# Minibinder edits against a Bathyarchaeota Mrr domain protein

The target was the restriction endonuclease type IV Mrr domain-containing protein from Candidatus Bathyarchaeota archaeon.

Target sequence (possibly a single domain): MVFCRKTIKCNESKILFLGSADLRADFLRKSVQRYFRSQGCETFFPKGGIHVGNGMIDGEVYDRGFKMAVELKSDNDDILRGLGQLLEALAHGYDEALLVTSSVRAERLDIKVFEASGIGLASVNSKGELRLIVEPKIVKF

Starting minibinder sequence: MARRERVDEALAELLELYEAYAAGVSPDELDPPLDNVPLDPDRFGQDSDEFRGMHQFLKSKGVSPDDADEALDELHDRFN

The predicted pose of the binder on its target:
Amino acid sequence: MVFCRKTIKCNESKILFLGSADLRADFLRKSVQRYFRSQGCETFFPKGGIHVGNGMIDGEVYDRGFKMAVELKSDNDDILRGLGQLLEALAHGYDEALLVTSSVRAERLDIKVFEASGIGLASVNSKGELRLIVEPKIVKF
Amino acid sequence: MARRERVDEALAELLELYEAYAAGVSPDELDPPLDNVPLDPDRFGQDSDEFRGMHQFLKSKGVSPDDADEALDELHDRFN
């Protein structure tokens, strides 16, 4: 999947200059924040992450005491590590958990692990639109 | 601009409160009191309750959620 670099016709070093992994993570974060803020929730994605138990997560969605742990996974990140971090959060005070990745990567995931664990799965497309593929098992926002 | 100045002023006030706490001023003696912000310098930027409290403080000063995100990222860079 490509960001703005495809608009430059493919050989542009400027995308490489920006550090594409950081840009993709920032794009996912902003897309998640925009979506849940539009639903009336607060979102918190501190630059250093949130320490929880013996692990760390990228951020949270918060609504009137209800907390959903969020892990953002770019195209090259380890999904299984992300699920482990989210399970740690569920064990330490989070009510729900959501893993967010690109729409391209989400299409290649086996959703059975999300359905079995109760961890939600969302995708973000190239326009920054978030879609819930597997709903987290507890309360909707 | 006036929007950015408001964010900078709110962030400076938050920093002054944390510096007073680190110097041993009781949370009850701060003005304004930070009821929803844990004043623990050892936990700065590491705890969701602390980060939520900072966000809520900035919101109380009229800072938008997006501006608060940016301001707290800058604050994180100062202390980490």
């Amino acid at each position: 999947m490509v960001f703005c670099r495809k608009t430059i016709k493919c050989n542009e070093s400027k995308i490489l200059f920006l550090g594409s992994a950081d840009l993709r993570a920032d794009f996912l974060r902003k897309s998640v924040q925009r979506y849940f803020r539009s639903q009336g929730c607060e979102t918190f994605f501190p630059k250093g992450g949130i320490h929880v138990g013996n692990g760390m997560i990228d951020g949270e969605v918060y609504d009137r005491g209800f907390k959903m742990a969020v892990e953002l996974k770019s195209d090259n990140d380890d999904i299984l590590r992300g699920l482990g971090q989210l399970l740690e959060a569920l064990a330490h005070g989070y009510d729900e958990a959501l893993l967010v990745t690109s729409s391209v990567r989400a299409e290649r995931l086996d959703i059975k692990v999300f359905e079995a664990s109760g961890i939600g799965l969302a995708s973000v497309n190239s326009k920054g639109e978030l879609r819930l593929i597997v709903e987290p098992k507890i309360v909707k926002f | 601009m006036a929007r950015r100045e408001r964010v900078d002023e709110a962030l400076a006030e938050l920093l002054e409160l944390y510096e007073a706490y680190a110097a041993g001023v009781s949370p009850d003696e701060l003005d304004p009191p930070l009821d929803n912000v844990p004043l623990d310098p050892d936990r700065f930027g590491q705890d969701s309750d602390e980060f939520r409290g900072m966000h809520q403080f900035l919101k109380s000063k009229g800072v938008s959620p997006d501006d608060a995100d940016e301001a707290l990222d800058e604050l994180h860079d100062r202390f980490n």

All structures and binding outcomes here were computed, not measured.

## 1. F51I

Binder F51, in helix 2, rested against target F44 and P46. The binder with F51I was predicted to outbind the starting sequence and became the working design. Isoleucine kept both contacts and added target I50, so a compact, branched side chain probably suited this hydrophobic patch better than a flat ring. Binder S48 also exchanged its contact with I50 for a hydrogen bond to target K67, and binder D73 gained one to the backbone of target K47.

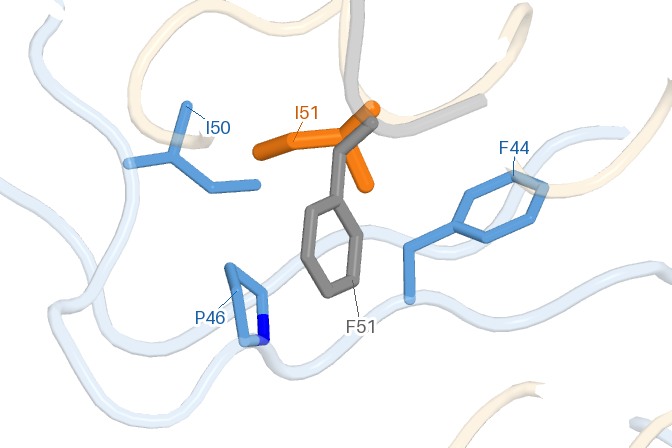
F51I beside target F44, P46 and I50, with the old side chain gray, the new one orange and target residues blue. Here and below, any dashes link polar atoms that lie close in one sampled model; the text goes by what most predictions agree on, which may be fewer bonds.

## 2. D73N

In helix 3, binder D73 lay against target K47 and hydrogen-bonded to its backbone. By prediction, D73N likely made the binder looser than the working design. Asparagine preserved the hydrogen bond but lost the packing. Removing a negative charge beside a lysine may also have cost some attraction.

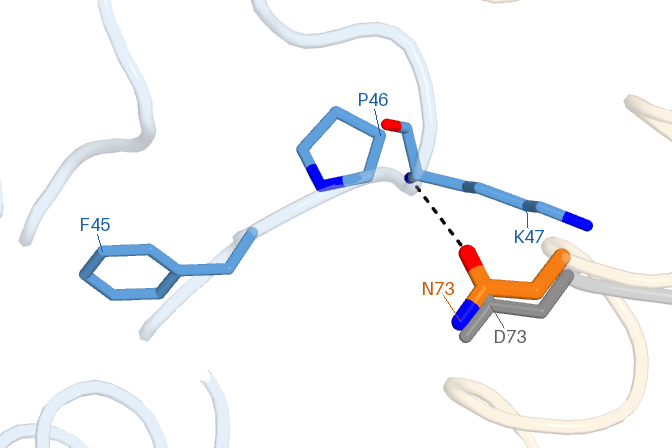
D73N near target F45, P46 and K47, with the old binder laid onto the new pose.

## 3. H55R

Binder H55, in helix 2, leaned on target F44. Relative to the working design, H55R probably bound far worse, according to the prediction. No reliable complex emerged, so there were no new contacts to read. A long, charged arginine may have been a poor substitute for a ring against that aromatic surface.

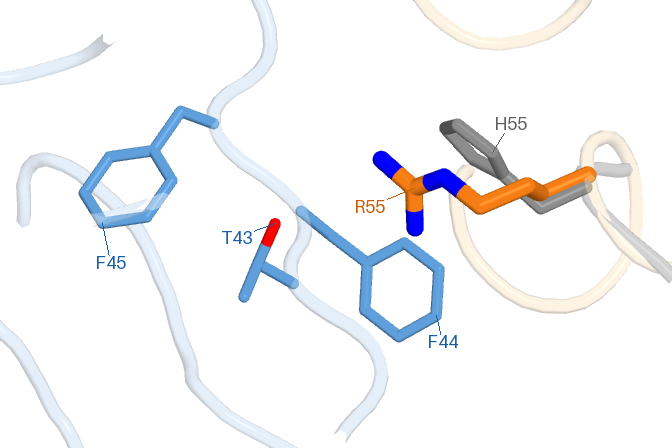
H55R laid onto the earlier pose, near target T43, F44 and F45.

## 4. S48R+H76N+D77A

Binder S48, in helix 2, hydrogen-bonded to target E60 and K67. In helix 3, binder H76 and D77 both touched target K47, with D77 forming a salt bridge. Predicted binding by this mutant trailed far behind that of the working design, and its placement was uncertain. Crowding by arginine and loss of the salt bridge were both plausible causes, but the edits could not be separated.

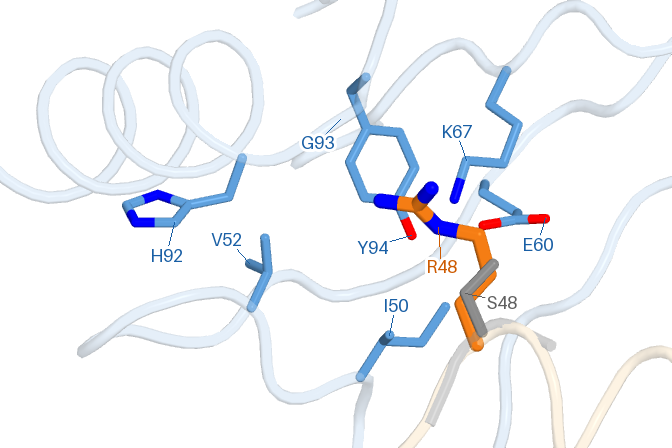
S48R laid onto the earlier pose, with target residues including I50, E60, K67 and Y94.

## 5. S48V+H55W+H76E

These edits replaced the binder serine that bonded to target E60 and K67, and the histidines that met target F44 and K47. The mutant was predicted to underperform the working design by a wide margin. It had no dependable docking arrangement. Valine lacks the hydroxyl needed for serine's hydrogen bonds, which may have mattered, although either histidine edit could have contributed.

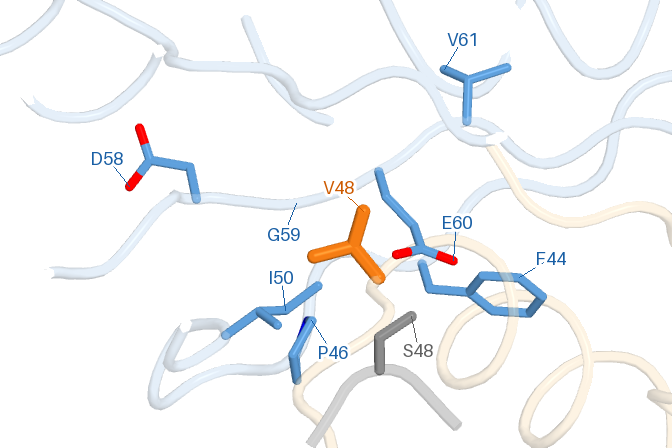
S48V superimposed on the earlier pose, with target residues including F44, P46, I50 and E60.

## 6. R52V

Binder R52, in helix 2, lay against target F44 and Y62 and formed a salt bridge with E60, despite the nearby positive charge of target K67. R52V likely made a far looser binder than the working design, going by the model. The complex could not be placed with confidence. Valine, short and neutral, presumably supplied neither arginine's reach across the aromatic residues nor its charge pairing.

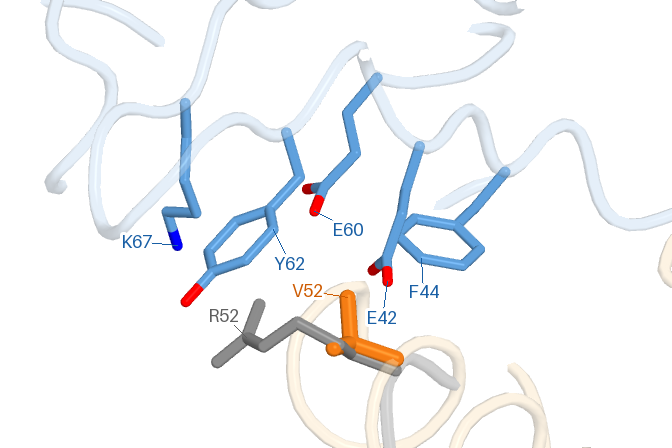
R52V laid onto the earlier pose, near target E42, F44, E60, Y62 and K67.

## 7. E5R+Q46E+H55Y

Binder E5, in helix 1, had no consistent target contact. Binder loop residue Q46 held target H51 through packing, a backbone hydrogen bond and a side-chain one, while binder H55 touched target F44. Relative to the working design, this mutant was expected to bind worse. E46 kept the packing and backbone bond but lost the side-chain bond, Y55 still met F44, and R5 found no steady partner. The missing bond offered one explanation, though no edit was isolated here.

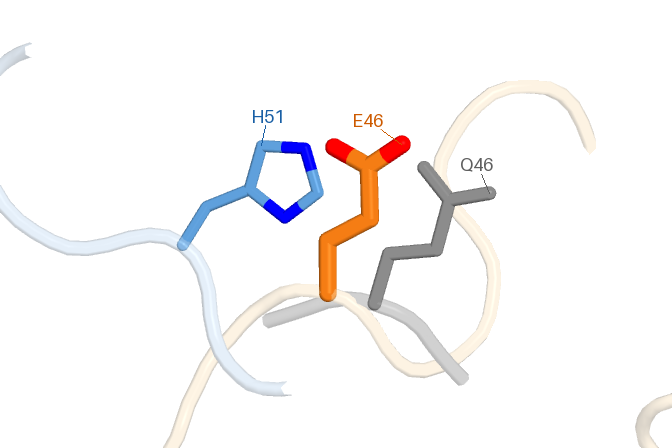
Q46E beside target H51, with the old binder laid onto the new pose.

## 8. H55W

Binder H55 had target F44 as its only partner. Modelled binding by the H55W mutant trailed that of the working design. Tryptophan spread across target E42, T43 and F44, and the binder shifted. Binder Q46 lost its backbone bond to target H51, and binder S48 lost its bonds to target E60 and K67. New contacts from binder S48, R52 and D73 to target I50, Y62 and R29, respectively, apparently did not compensate. The larger ring seemed to gain local contact at the expense of hydrogen bonds elsewhere.

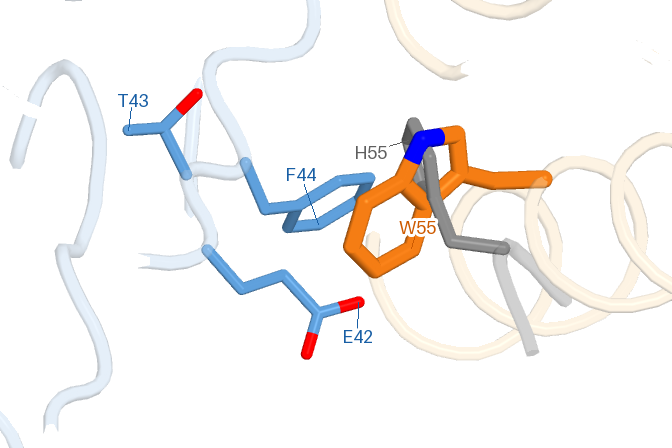
H55W with target E42, T43 and F44.

## 9. Q46H

Binder Q46 engaged target H51 with both backbone and side chain. The binder with Q46H roughly matched the working design in predicted binding, and the edit was not kept. Histidine retained the backbone bond and packing with H51, but traded the side-chain bond for one to the backbone of target G49 and also touched G48. Binder R43 picked up target H51, and binder H76 bonded to the backbone of target K47. These additions brought no clear benefit, perhaps because they merely offset the lost bond.

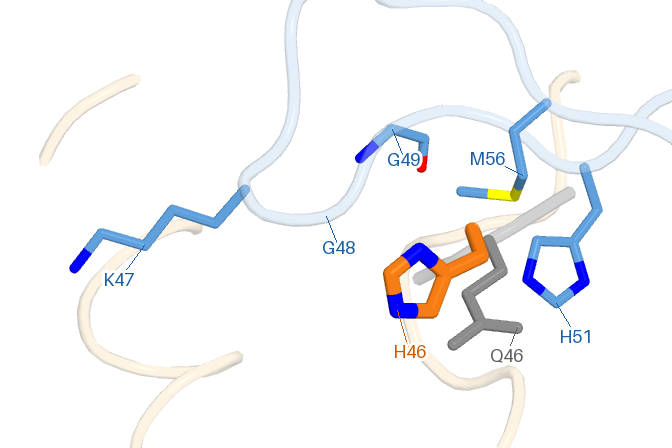
Q46H with target K47, G48, G49, H51 and M56.

## 10. G45I+R52V+D66Y

Binder loop residue G45 only grazed target P46 and G49. Binder R52 engaged target F44, Y62 and E60, and D66, in helix 3, formed a salt bridge with target R37. In the prediction, these edits likely left the binder much looser than the working design. No trustworthy pose was found. R52V had done similar damage alone and could have accounted for the result, leaving the effects of the other edits unknown.

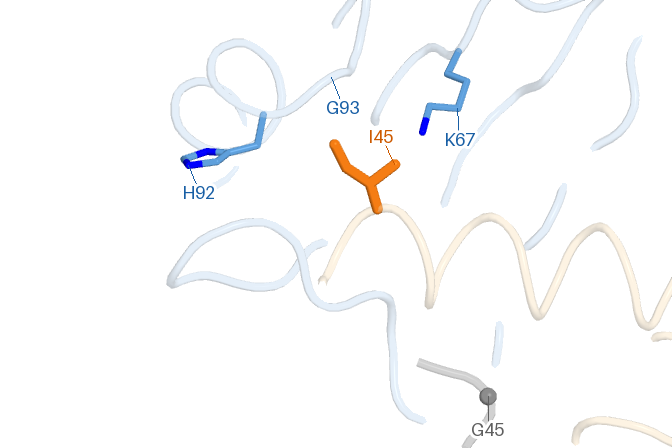
G45I superimposed on the earlier pose, near target K67, H92 and G93.

## 11. H55Y

This edit again replaced the binder histidine resting on target F44. Relative to the working design, H55Y was predicted to bind about the same, and histidine stayed. Tyrosine maintained the F44 contact, while binder H76 added one with target G48. Another single ring could apparently do the job in this background, which suggested that the decline in mutant 7 involved Q46E, E5R or the combination.

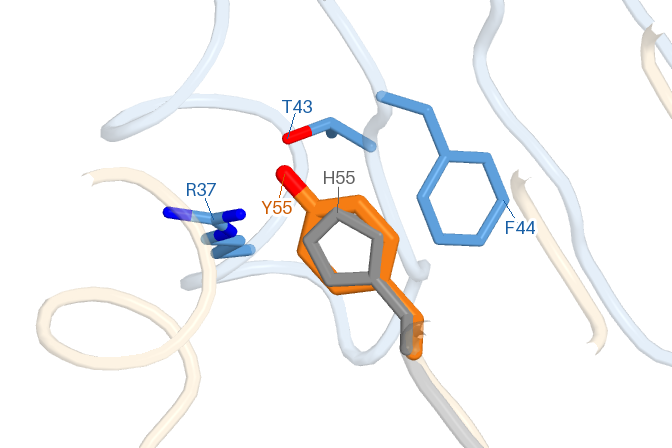
H55Y with target R37, T43 and F44.

## 12. P65Q

Binder P65, in helix 3, sat against target R37. Computed binding by the P65Q mutant resembled that of the working design, so the edit was not carried forward. Glutamine made the same contact, suggesting that it did not depend on proline's ring.

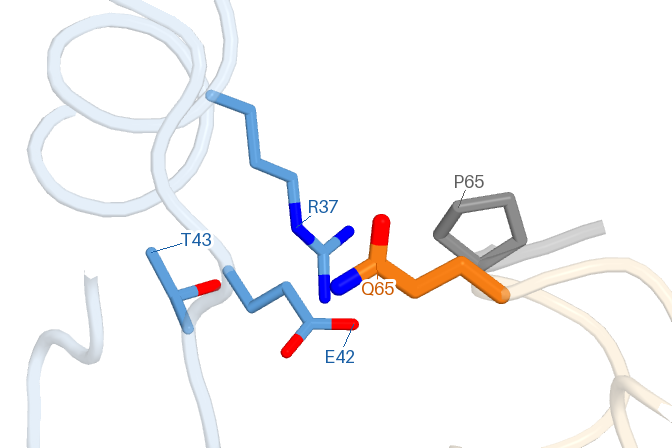
P65Q with target R37, E42 and T43.

## 13. D31P

Binder D31 lay in a loop with no lasting target contact. The binder with D31P was predicted to outbind the working design by a large margin and took its place. Proline made no steady contact either. Elsewhere, binder Q56 gained a hydrogen bond to target E42, and binder S48 lost its bond to target K67. Those changes did not explain so large a gain. Proline restricts backbone motion and may have steadied the loop in a shape favorable for binding.

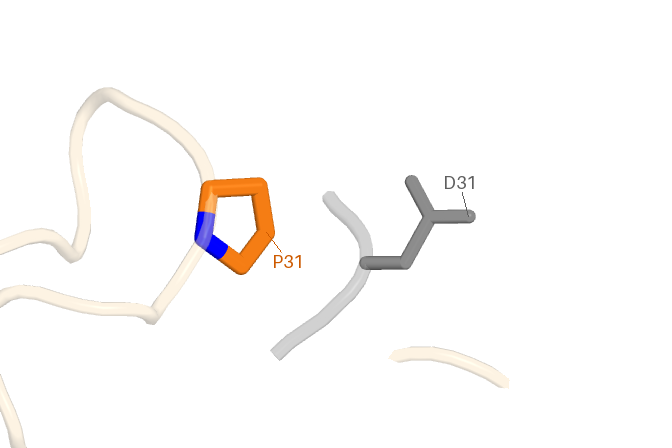
D31P with the old binder laid onto the new pose and no target residue close enough to draw.

## 14. H55Y

With P31 now in the binder, H55 still rested on target F44. This time H55Y likely made the binder looser than the working design, as modelled. Tyrosine kept the F44 contact and binder Q46 gained a hydrogen bond to target H51, but the salt bridge from binder K59 to target E42 disappeared. The bulkier ring may have been harder to accommodate in this background, so its earlier tolerance did not transfer.

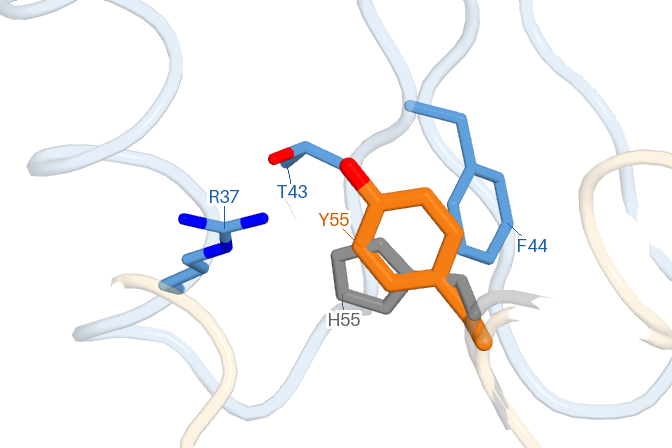
H55Y alongside target R37, T43 and F44.

## 15. A2S+D35R+D47S

Binder A2, D35 and D47 were all loop residues without steady target partners. Relative to the working design, this mutant was expected to bind better, and all three edits were carried forward. Binder S47 brushed target I50 and H51, while S2 and R35 had no consistent contacts. Removing a charge near I50, or easing repulsion within this acidic binder, might have helped. The contacts explained little, and no single edit could be credited.

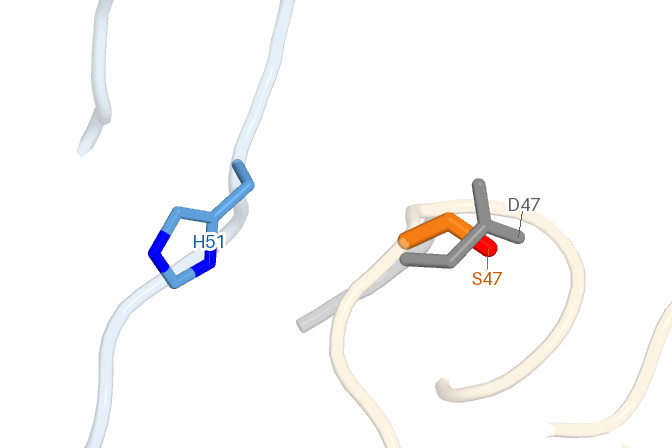
D47S beside target H51.

## 16. D73N

In the updated binder, D73 still lay against target K47 and bonded to its backbone. Predicted binding by the D73N mutant fell short of that of the working design. Asparagine kept both interactions this time, but binder H76 lost its contact with K47. Both D73N mutants thus gave up a negative charge and some packing around this lysine, suggesting that the hydrogen bond alone was not enough.

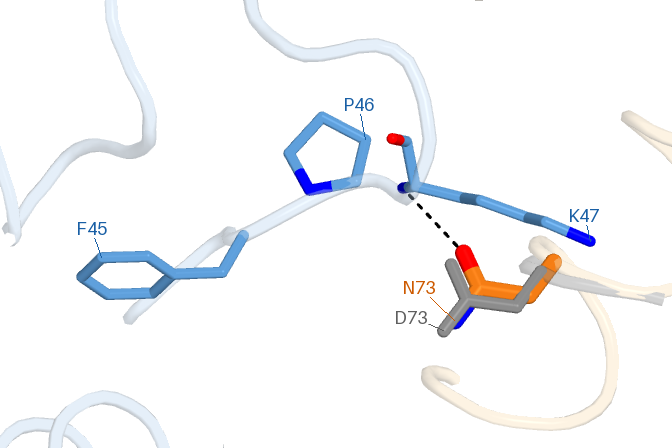
D73N with target F45, P46 and K47.

## 17. E13P+I51Y+H55Y

Binder E13, in helix 1, had no regular target partner. Binder I51 touched target F44, P46 and I50, and binder H55 shared F44. The binder with these edits was predicted to underperform the working design severely. Y51 reached only P46, Y55 stayed on F44, and P13 made no steady contact. Binder K59 lost its salt bridge to target E42, and binder D73 exchanged packing on target K47 for a salt bridge with R29. Binder R52 no longer sat close to target K67. Poorer hydrophobic fit, a proline within a helix and the previously unfavorable H55Y could all have contributed.

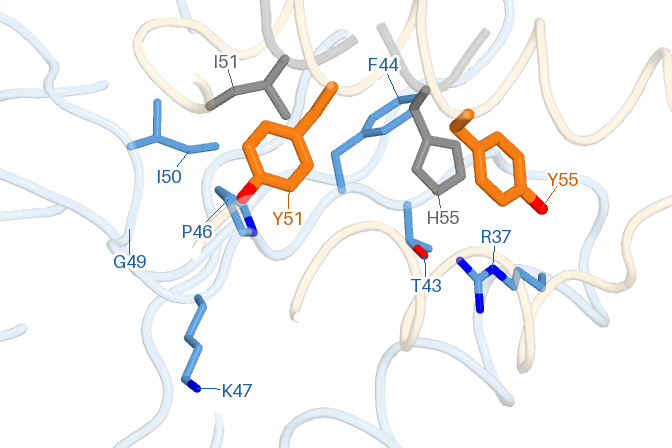
I51Y+H55Y with target residues including F44, P46 and I50.

## 18. S48N

Binder S48 hydrogen-bonded to target E60. By prediction, S48N likely made a far looser binder than the working design, and it was not kept. The mutant had no convincing bound arrangement. Since asparagine can also form hydrogen bonds, the position probably depended on serine's small size or precise geometry.

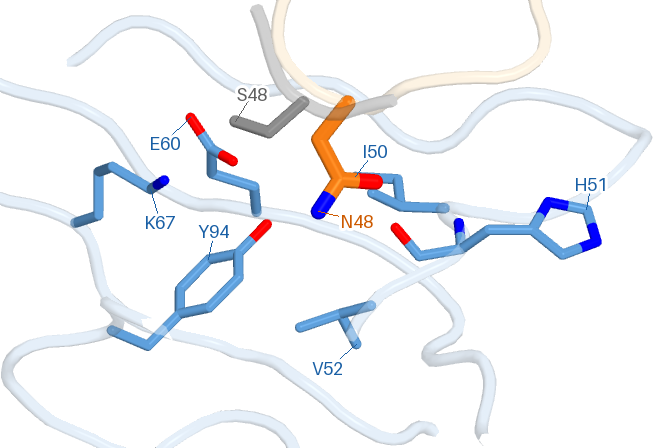
S48N laid onto the earlier pose, with target residues including I50, E60, K67 and Y94.

## The best design and what the target wants

Mutant 15 was the best overall. It carried A2S+D31P+D35R+D47S+F51I, had a confidently modelled interface and was predicted to bind far better than the start.

Final sequence: MSRRERVDEALAELLELYEAYAAGVSPDELPPPLRNVPLDPDRFGQSSDEIRGMHQFLKSKGVSPDDADEALDELHDRFN

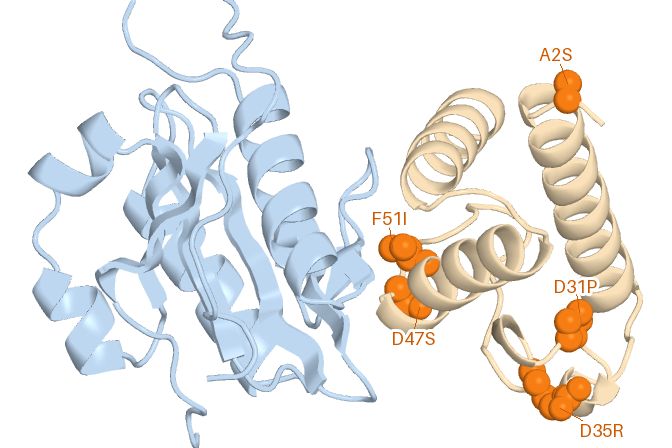
The whole final complex, with the target pale blue, the binder pale orange and side chains that differ from the start as orange spheres.

The predictions favored a binder whose helix 2 covered target F44, P46, I50 and Y62 and paired with the neighboring acidic residues. On the binder, that meant a branched hydrophobic residue at 51, a modest ring such as histidine at 55, and a small serine at 48 and a long arginine at 52, both engaging target E60. Binder Q56 and K59 supplied partners for target E42.

Around that core, the favored design paired the backbone of binder Q46 with target H51 and presented acidic helix 3 residues to the target's basic ones. Binder D66 and D69 met target R37, while binder D73 and D77, helped by H76, met target K47. Histidine at binder position 46 and glutamine at 65 were tolerated, and proline at 31 was strongly favored despite lacking a steady contact.

The predictions argued against replacing binder S48 with something larger, shortening R52 to valine or neutralizing D73. They also disfavored arginine or tryptophan at binder position 55, where even tyrosine was at best neutral.